# Problems in Binding a Methyltransferase Helix

## The starting design and how it sits

The target is a SAM-dependent methyltransferase from Parachlamydiales, an enzyme of the kind that moves methyl groups; the sequence may be only one domain of it.

Target sequence: MPTAPAVSKTLFSNLSFLNLIEGKIYDLGAGWGSLVFPLAKEYPAKPVIGYENSLIPYLFCLIRAQVTAGRNVKIIHKNFYNVSLHDASLVVCYLYPGAMLKLKAKFEKELKPGCHVVSNTFTIPGWTPYDVWKTNDLYETKIYVYRIPGSISKT

The binder is an 87-residue miniprotein.

Starting design: MKELVKEALEQVDEIQEFLAQRDGILAEKMKRFFSNIKELLQYYYMYLQENAKNREEIIEKASEYGDQAEETMEQIEEEAAIEAAAQ

Structure prediction before any mutation:
């Protein structure tokens, strides 16, 4: 799914307010590269990893990475459920409710303290957002920001 | 890699056949988008050949089609938002 321009603008306007720990930035489901490449520009000193399992979007992103100036981006053709996130500083995703529920267990198991998770539109069930950003358009799309471990439910 | 690009080209052909039967502003932008993706993949396939000449020029052409595809994707996103709002 391509990321709407208003969502991208809101995301990048607010990202600088997060105090990121050491580690890599992950875009889970890179799609056509609308987030992974600007993320690499915003954080040139951090490795930025995009996972994309669909062949055509993967190849599109892979070719873009070859011609893009930043050397901190890597595009990987794998199912992101099967790869470790233990070194993540920031995880960005725009998925769907079923995926968020499945990722909840993975995030709780693998993410280190201080890691942020940013989800476009969809919440992680049972987690408490650290912050919520909202687009300035008619849709008022919400971007949910979580921080480990404080966002994990303590109920 | 060459086999993955070839498989992707076959998938694009199937997508183009599907889109050929569709009309409207969004469909036309999608047709343009996948036309640019096809060109990008074709040039990249040429780039991967061991006997390719002017490889730097070939990858530059692939980059140009990639830039056009990105611009068209932005137009698709805008048109999709307009059509959703008009419901």
């Amino acid at each position: 799914m391509p990321t709407a321009p208003a969502v991208s603008k809101t995301l990048f306007s607010n990202l600088s307010f997060l105090n990121l720990i050491e580690g890599k930035i992950y875009d889970l489901g890179a799609g056509w590269g609308s987030l992974v490449f600007p993320l690499a520009k915003e954080y040139p000193a951090k490795p930025v990893i995009g996972y994309e399992n669909s062949l055509i979007p993967y190849l599109f992103c892979l070719i873009r990475a070859q011609v893009t100036a930043g050397r901190n981006v890597k595009i990987i053709h794998k199912n992101f459920y099967n790869v470790s996130l233990h070194d993540a500083s920031l995880v960005v995703c725009y998925l769907y409710p079923g995926a968020m529920l499945k990722l909840k267990a993975k995030f709780e198991k693998e993410l280190k303290p201080g890691c942020h998770v940013v989800s476009n539109t969809f919440t992680i069930p049972g987690w408490t957002p650290y912050d919520v950003w909202k687009t300035n358009d008619l849709y008022e799309t919400k971007i949910y920001v979580y921080r480990i471990p404080g966002s994990i439910s303590k109920t | 890699m060459k086999e993955l690009v070839k498989e992707a080209l076959e998938q694009v052909d199937e997508i183009q056949e599907f889109l050929a039967q569709r009309d409207g502003i969004l469909a036309e932008k999608m047709k343009r988008f996948f036309s640019n993706i096809k060109e990008l993949l074709q040039y990249y396939y040429m780039y991967l050949q061991e006997n390719a000449k002017n490889r730097e020029e070939i990858i530059e052409k692939a980059s140009e089609y990639g830039d056009q595809a990105e611009e068209t994707m932005e137009q698709i996103e805008e048109e999709a938002a307009i059509e959703a709002a008009a419901q």

Every structure and effect below comes from computation, and no experiment has tested any of them.

The binder's three helices lie mainly against one stretch of target helix, L55 to V67. Most of that surface is greasy: L55, I56, L59, F60, L62, I63 and V67. Two polar residues interrupt it. Target R64 forms a salt bridge with binder E70, and target Q66 hydrogen-bonds with binder Y44. At the edges, binder F33 and M73 meet target W32, and the backbone of binder A81 hydrogen-bonds to target Y139.

Each step below alters the template, which is the best design so far. A replacement joins the template only if the result is predicted to bind better.

## Helix 1 against L55 and I56

Problem 1. The step is V12Y + E70T. On helix 1, V12 rests against target I56; on helix 3, E70 holds its salt bridge with target R64. What happens when both change?

Solution. The pair is computed to be strongly unfavorable, so the template stays as it is. Neither new side chain is placed with confidence. Threonine has no charge to offer R64, which may contribute, but the two effects cannot be separated.

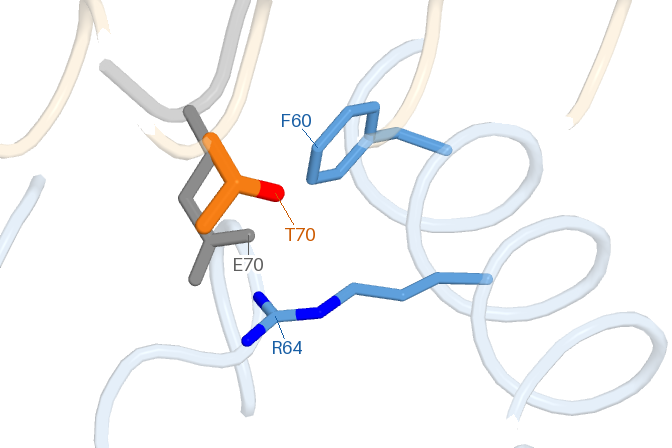
Close-up of E70T near target F60 and R64, with the old side chain gray, the new one orange and the target's residues blue. Throughout, dashed lines are the polar contacts of just the one model drawn; the description keeps to bonds found in a majority of the models.

Problem 2. K2I swaps a charged residue for a greasy one near the start of helix 1. K2 has no steady contact with the target. Does the change matter?

Solution. The model sees almost no difference in binding, and the template is unchanged. I2 finds no steady partner either, which is consistent with a neutral result.

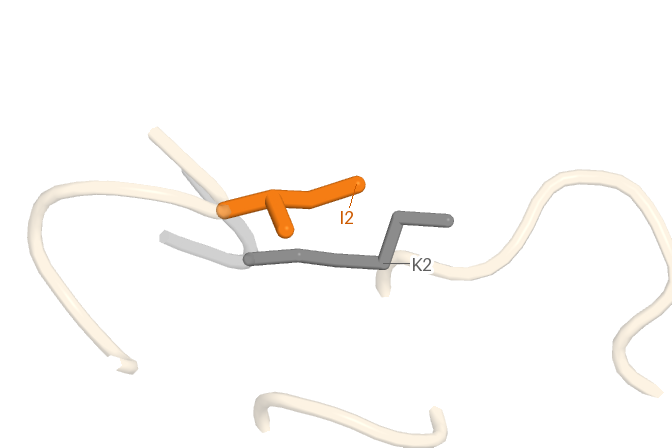
Close-up of K2I, with no target residue close enough to be drawn.

Problem 3. E7, on helix 1, lies against target L55. The replacement E7L puts a greasy side chain beside a greasy neighbor. Is that a gain?

Solution. Binding is predicted to stay about level, and the template is kept. L7 still meets L55, while binder E77, over on helix 3, loses its contact with target P5. Any benefit from matching grease with grease is apparently too small to show.

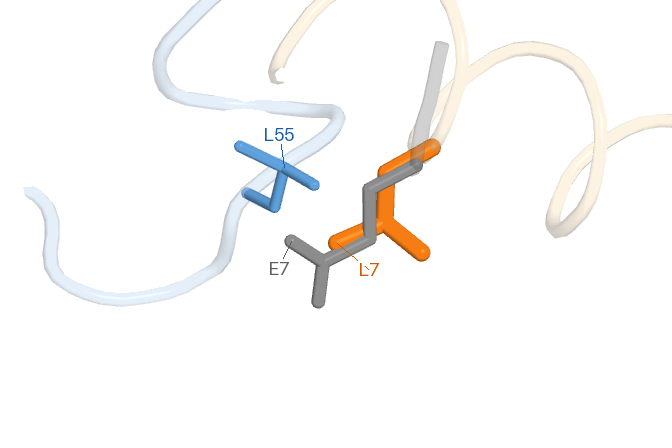
Close-up of E7L, with target L55.

Problem 4. Q11, one helical turn further on, covers target I56. Q11I applies the same idea: a polar side chain becomes a greasy one. Does it help here?

Solution. No: this replacement is predicted to diminish binding, and Q11 remains in the template. I11 still covers I56, so the listed contact does not explain the loss. Perhaps the polar amide of glutamine suits this spot.

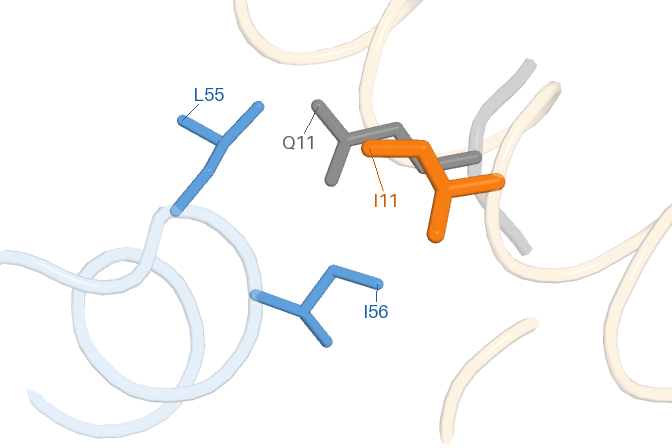
Close-up of Q11I, with target L55 and I56.

## Helix 2 against F60, I63 and Q66

Problem 5. L40, on helix 2, sits against target F60 and I63. L40T makes the side chain smaller and more polar. What follows?

Solution. With threonine the binder is less likely to bind, by the model, and the template keeps L40. T40 has no reliable placement. The likely reason is that threonine offers less greasy surface to two greasy neighbors.

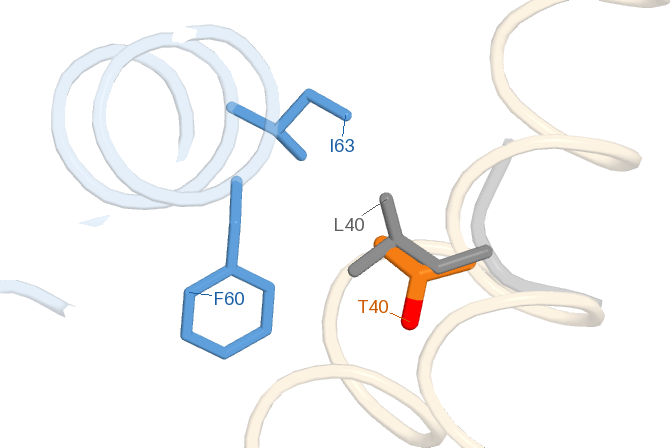
Close-up of L40T, with target F60 and I63.

Problem 6. The step is I37E + A81L. I37, on helix 2, lies against target F60; A81, on helix 3, uses its backbone to hydrogen-bond with target Y139. How does the pair fare?

Solution. It is predicted to impair binding severely, and the template does not change. Neither new residue settles into a trustworthy position. A negative charge beside F60 is a plausible culprit, though A81L may share the blame.

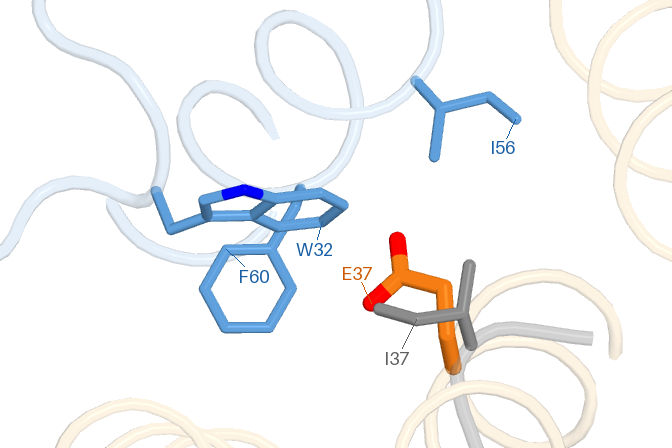
Close-up of I37E, with target W32, I56 and F60.

Problem 7. The step is Y44W + E70K. Y44, on helix 2, lies against target I63 and Q66 and hydrogen-bonds to Q66. E70 forms the salt bridge with target R64, and lysine would reverse its charge. What is the result?

Solution. The combination is computed to be unfavorable, so the template stands. W44 still covers I63 and Q66, but the hydrogen bond is gone, and K70 only grazes F60 and R64. Like charges at K70 and R64 probably repel, yet the step cannot say which replacement costs more.

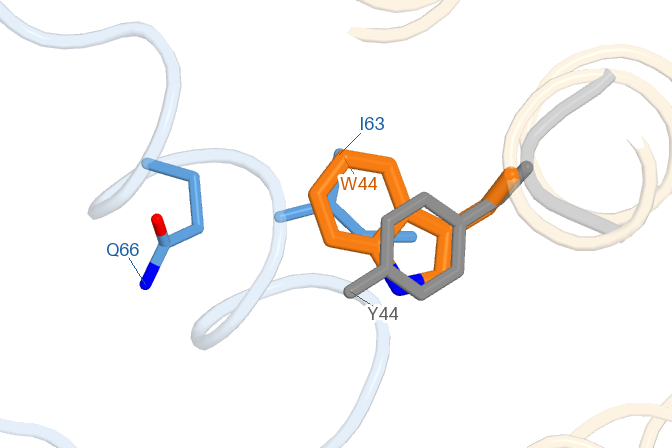
Close-up of Y44W, with target I63 and Q66.

## Loops, helix ends and the edge near V67

Problem 8. R22 lies in the loop after helix 1 and has no steady contact with the target. R22Q removes its positive charge. Does a residue away from the interface matter?

Solution. It does here: the replacement is predicted to improve binding, and R22Q enters the template. Q22 makes no steady contact either, so the contacts leave the gain unexplained.

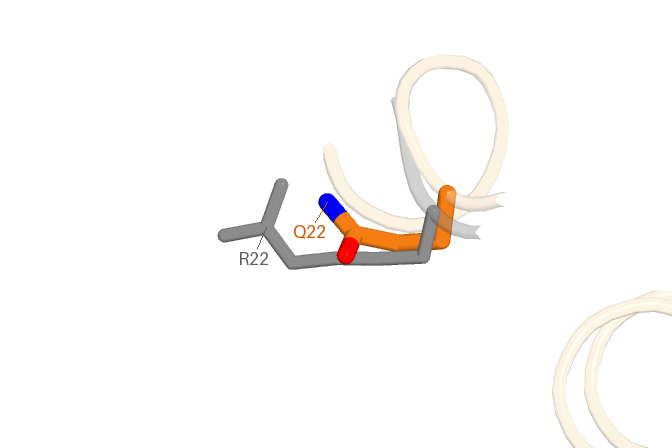
Close-up of R22Q, with no target residue close enough to be drawn.

Problem 9. The step is V12L + Y44V. V12 covers target I56, and Y44 both covers I63 and Q66 and hydrogen-bonds to Q66. What do these two greasy replacements do together?

Solution. They are predicted to diminish binding greatly, and the template is retained. Both new side chains are placed without confidence. Valine is smaller than tyrosine and its side chain cannot hydrogen-bond, which may matter at Q66; the share due to V12L is unknown.

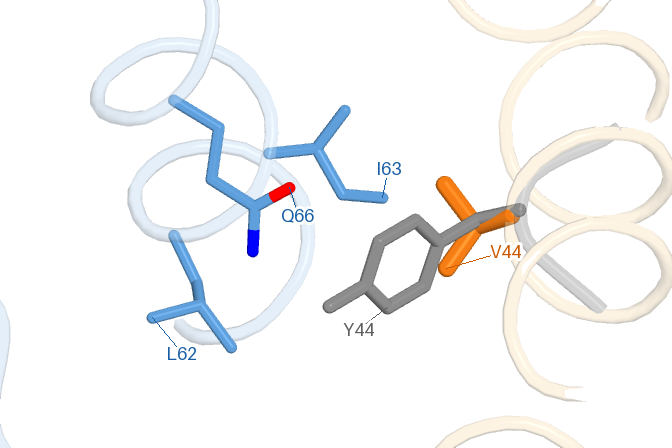
Close-up of Y44V laid onto the earlier design's pose, with target L62, I63 and Q66.

Problem 10. The step is Y47I + I59L. Y47, on helix 2, brushes target Q66. I59, on helix 3, lightly touches I63, Q66 and V67. Is the pair an improvement?

Solution. By the model, the altered binder is less likely to bind, and the template holds. I47 has no steady contact, while L59 now sits firmly against V67. One firmer contact evidently does not rescue the pair, and the contacts do not show why.

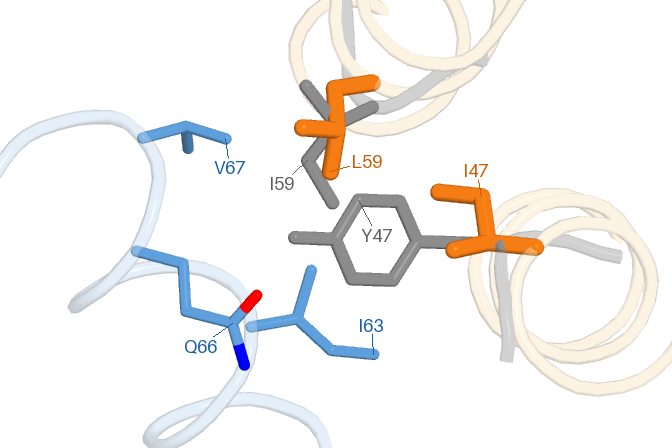
Close-up of Y47I and I59L, with target I63, Q66 and V67.

Problem 11. The step is E7Q + Y47L. E7 lies against target L55, and Y47 brushes Q66. Glutamine removes a charge, and leucine removes an aromatic ring. Where does that lead?

Solution. This pair is predicted to boost binding, and both replacements join the template. Q7 touches L55 only lightly and L47 has no steady contact, but the unchanged I59 now rests against target V67. That new greasy contact may help; which replacement deserves the credit is unresolved.

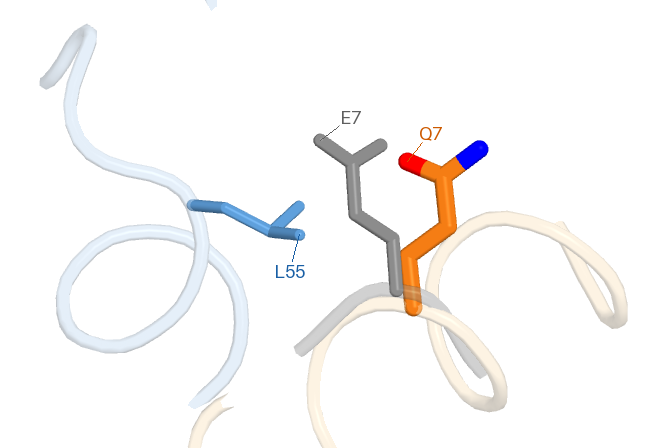
Close-up of E7Q, with target L55.

Problem 12. A52 sits in the loop between helices 2 and 3, without steady contact with the target. A52K puts a long, charged side chain there. Is the loop indifferent?

Solution. Far from it: A52K is computed to be highly unfavorable, and the template keeps alanine. K52 has no dependable position, and since A52 had no contact to lose, the interface offers no clear reason.

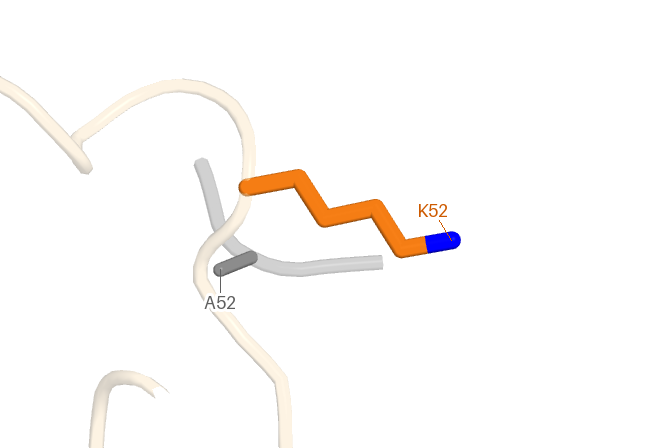
Close-up of A52K, with no target residue close enough to be drawn.

Problem 13. E79, on helix 3, also lacks a steady contact with the target. E79Q keeps nearly the same size but drops the negative charge. What changes?

Solution. Binding is predicted to suffer heavily, so E79 stays in the template. Q79 has no steady contact, and binder S63 loses its hold on target V67. That single lost contact seems too little to account for so large a drop.

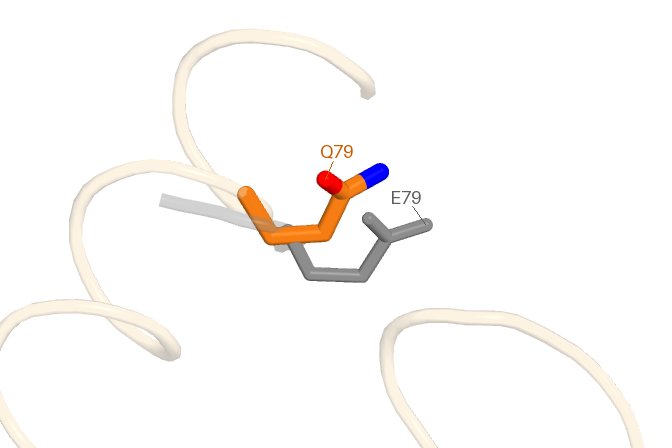
Close-up of E79Q, with no target residue close enough to be drawn.

## Helix 3, and helix 1 again

Problem 14. A62, on helix 3, only skims target V67. A62L adds greasy bulk. Is there room for it?

Solution. There appears to be: A62L is predicted to improve binding and becomes part of the template. L62 lies against both I63 and V67, and binder M1 gains target L59, while S63 gives up V67. The larger greasy side chain probably covers this surface better.

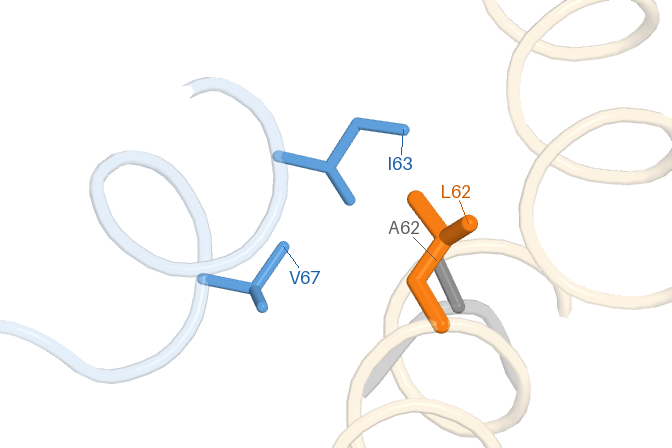
Close-up of A62L, with target I63 and V67.

Problem 15. Q11 still covers target I56. Q11W brings a large aromatic ring. Does more surface mean better binding?

Solution. Not by this prediction: the replacement is computed to be unfavorable, and the template keeps glutamine. W11 reaches both L55 and I56, and binder Q7 settles more firmly against L55. As with Q11I, contact is kept but the amide is lost, which again hints that the amide matters.

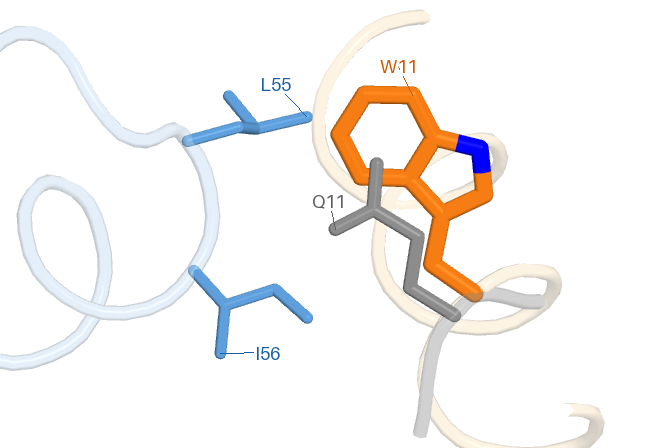
Close-up of Q11W, with target L55 and I56.

Problem 16. A84, near the end of helix 3, grazes target Y139. A84G removes its small side chain. Is the methyl group needed?

Solution. Apparently not: predicted binding is essentially unchanged, and the template stays put. G84 grazes Y139 just as alanine does, which fits the flat result.

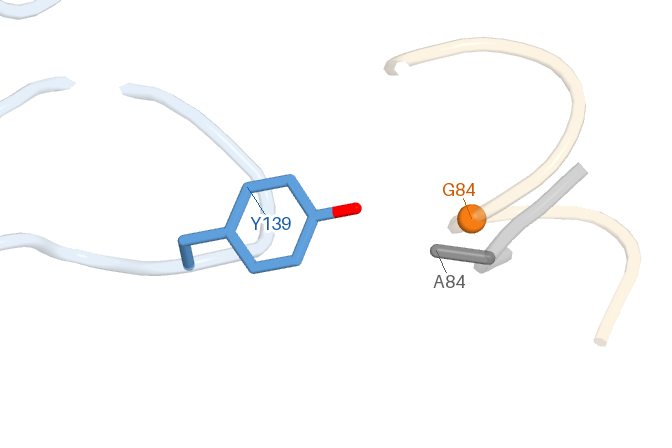
Close-up of A84G, with target Y139.

Problem 17. A69, on helix 3, nestles against target F60. A69M offers a longer, greasy side chain. Does F60 welcome it?

Solution. A69M is predicted to impair binding badly, and the template retains alanine. M69 does meet F60, but binder I37 shifts from F60 to I56. The added bulk probably crowds its neighbors.

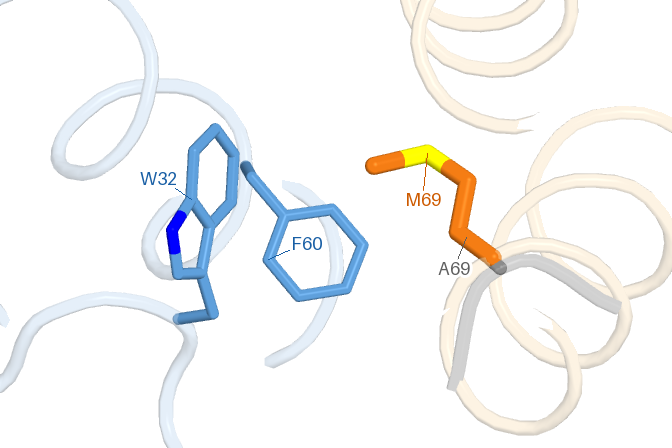
Close-up of A69M, with target W32 and F60.

## The best design

The overall best is the template carrying R22Q, E7Q, Y47L and A62L, and it is predicted to bind far better than the starting design.

Final design: MKELVKQALEQVDEIQEFLAQQDGILAEKMKRFFSNIKELLQYYYMLLQENAKNREEIIEKLSEYGDQAEETMEQIEEEAAIEAAAQ

In its model, I59 and L62 cover target V67, and D67 joins E70 in salt bridges with target R64.

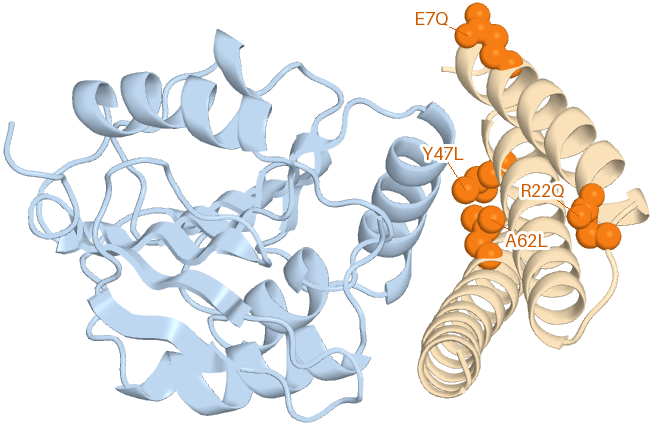
The whole final complex, with the target pale blue, the binder pale orange and the side chains that differ from the start shown as orange spheres.

## What this target wants from a binder

The predictions favor greasy side chains along the target's helix, each sized to its place. Leucine suits binder position 40, against F60 and I63, and position 62, against I63 and V67. Position 69, facing F60, favors small alanine over methionine. Position 11 favors glutamine over both isoleucine and tryptophan, even though each keeps contact with I56.

Other lessons rest on paired replacements and stay tentative. Keeping V12, I37 and Y44 looks prudent, as does an acid at position 70 to face R64. Position 7 tolerates leucine, and its glutamine is supported only together with Y47L.

What to avoid, by the same predictions, is bulk at 69, threonine at 40, lysine at 52 and loss of the acid at 79. The last two, like the helpful R22Q, lie away from steady contact, so a residue that touches nothing still deserves checking. More contact alone does not guarantee better predicted binding.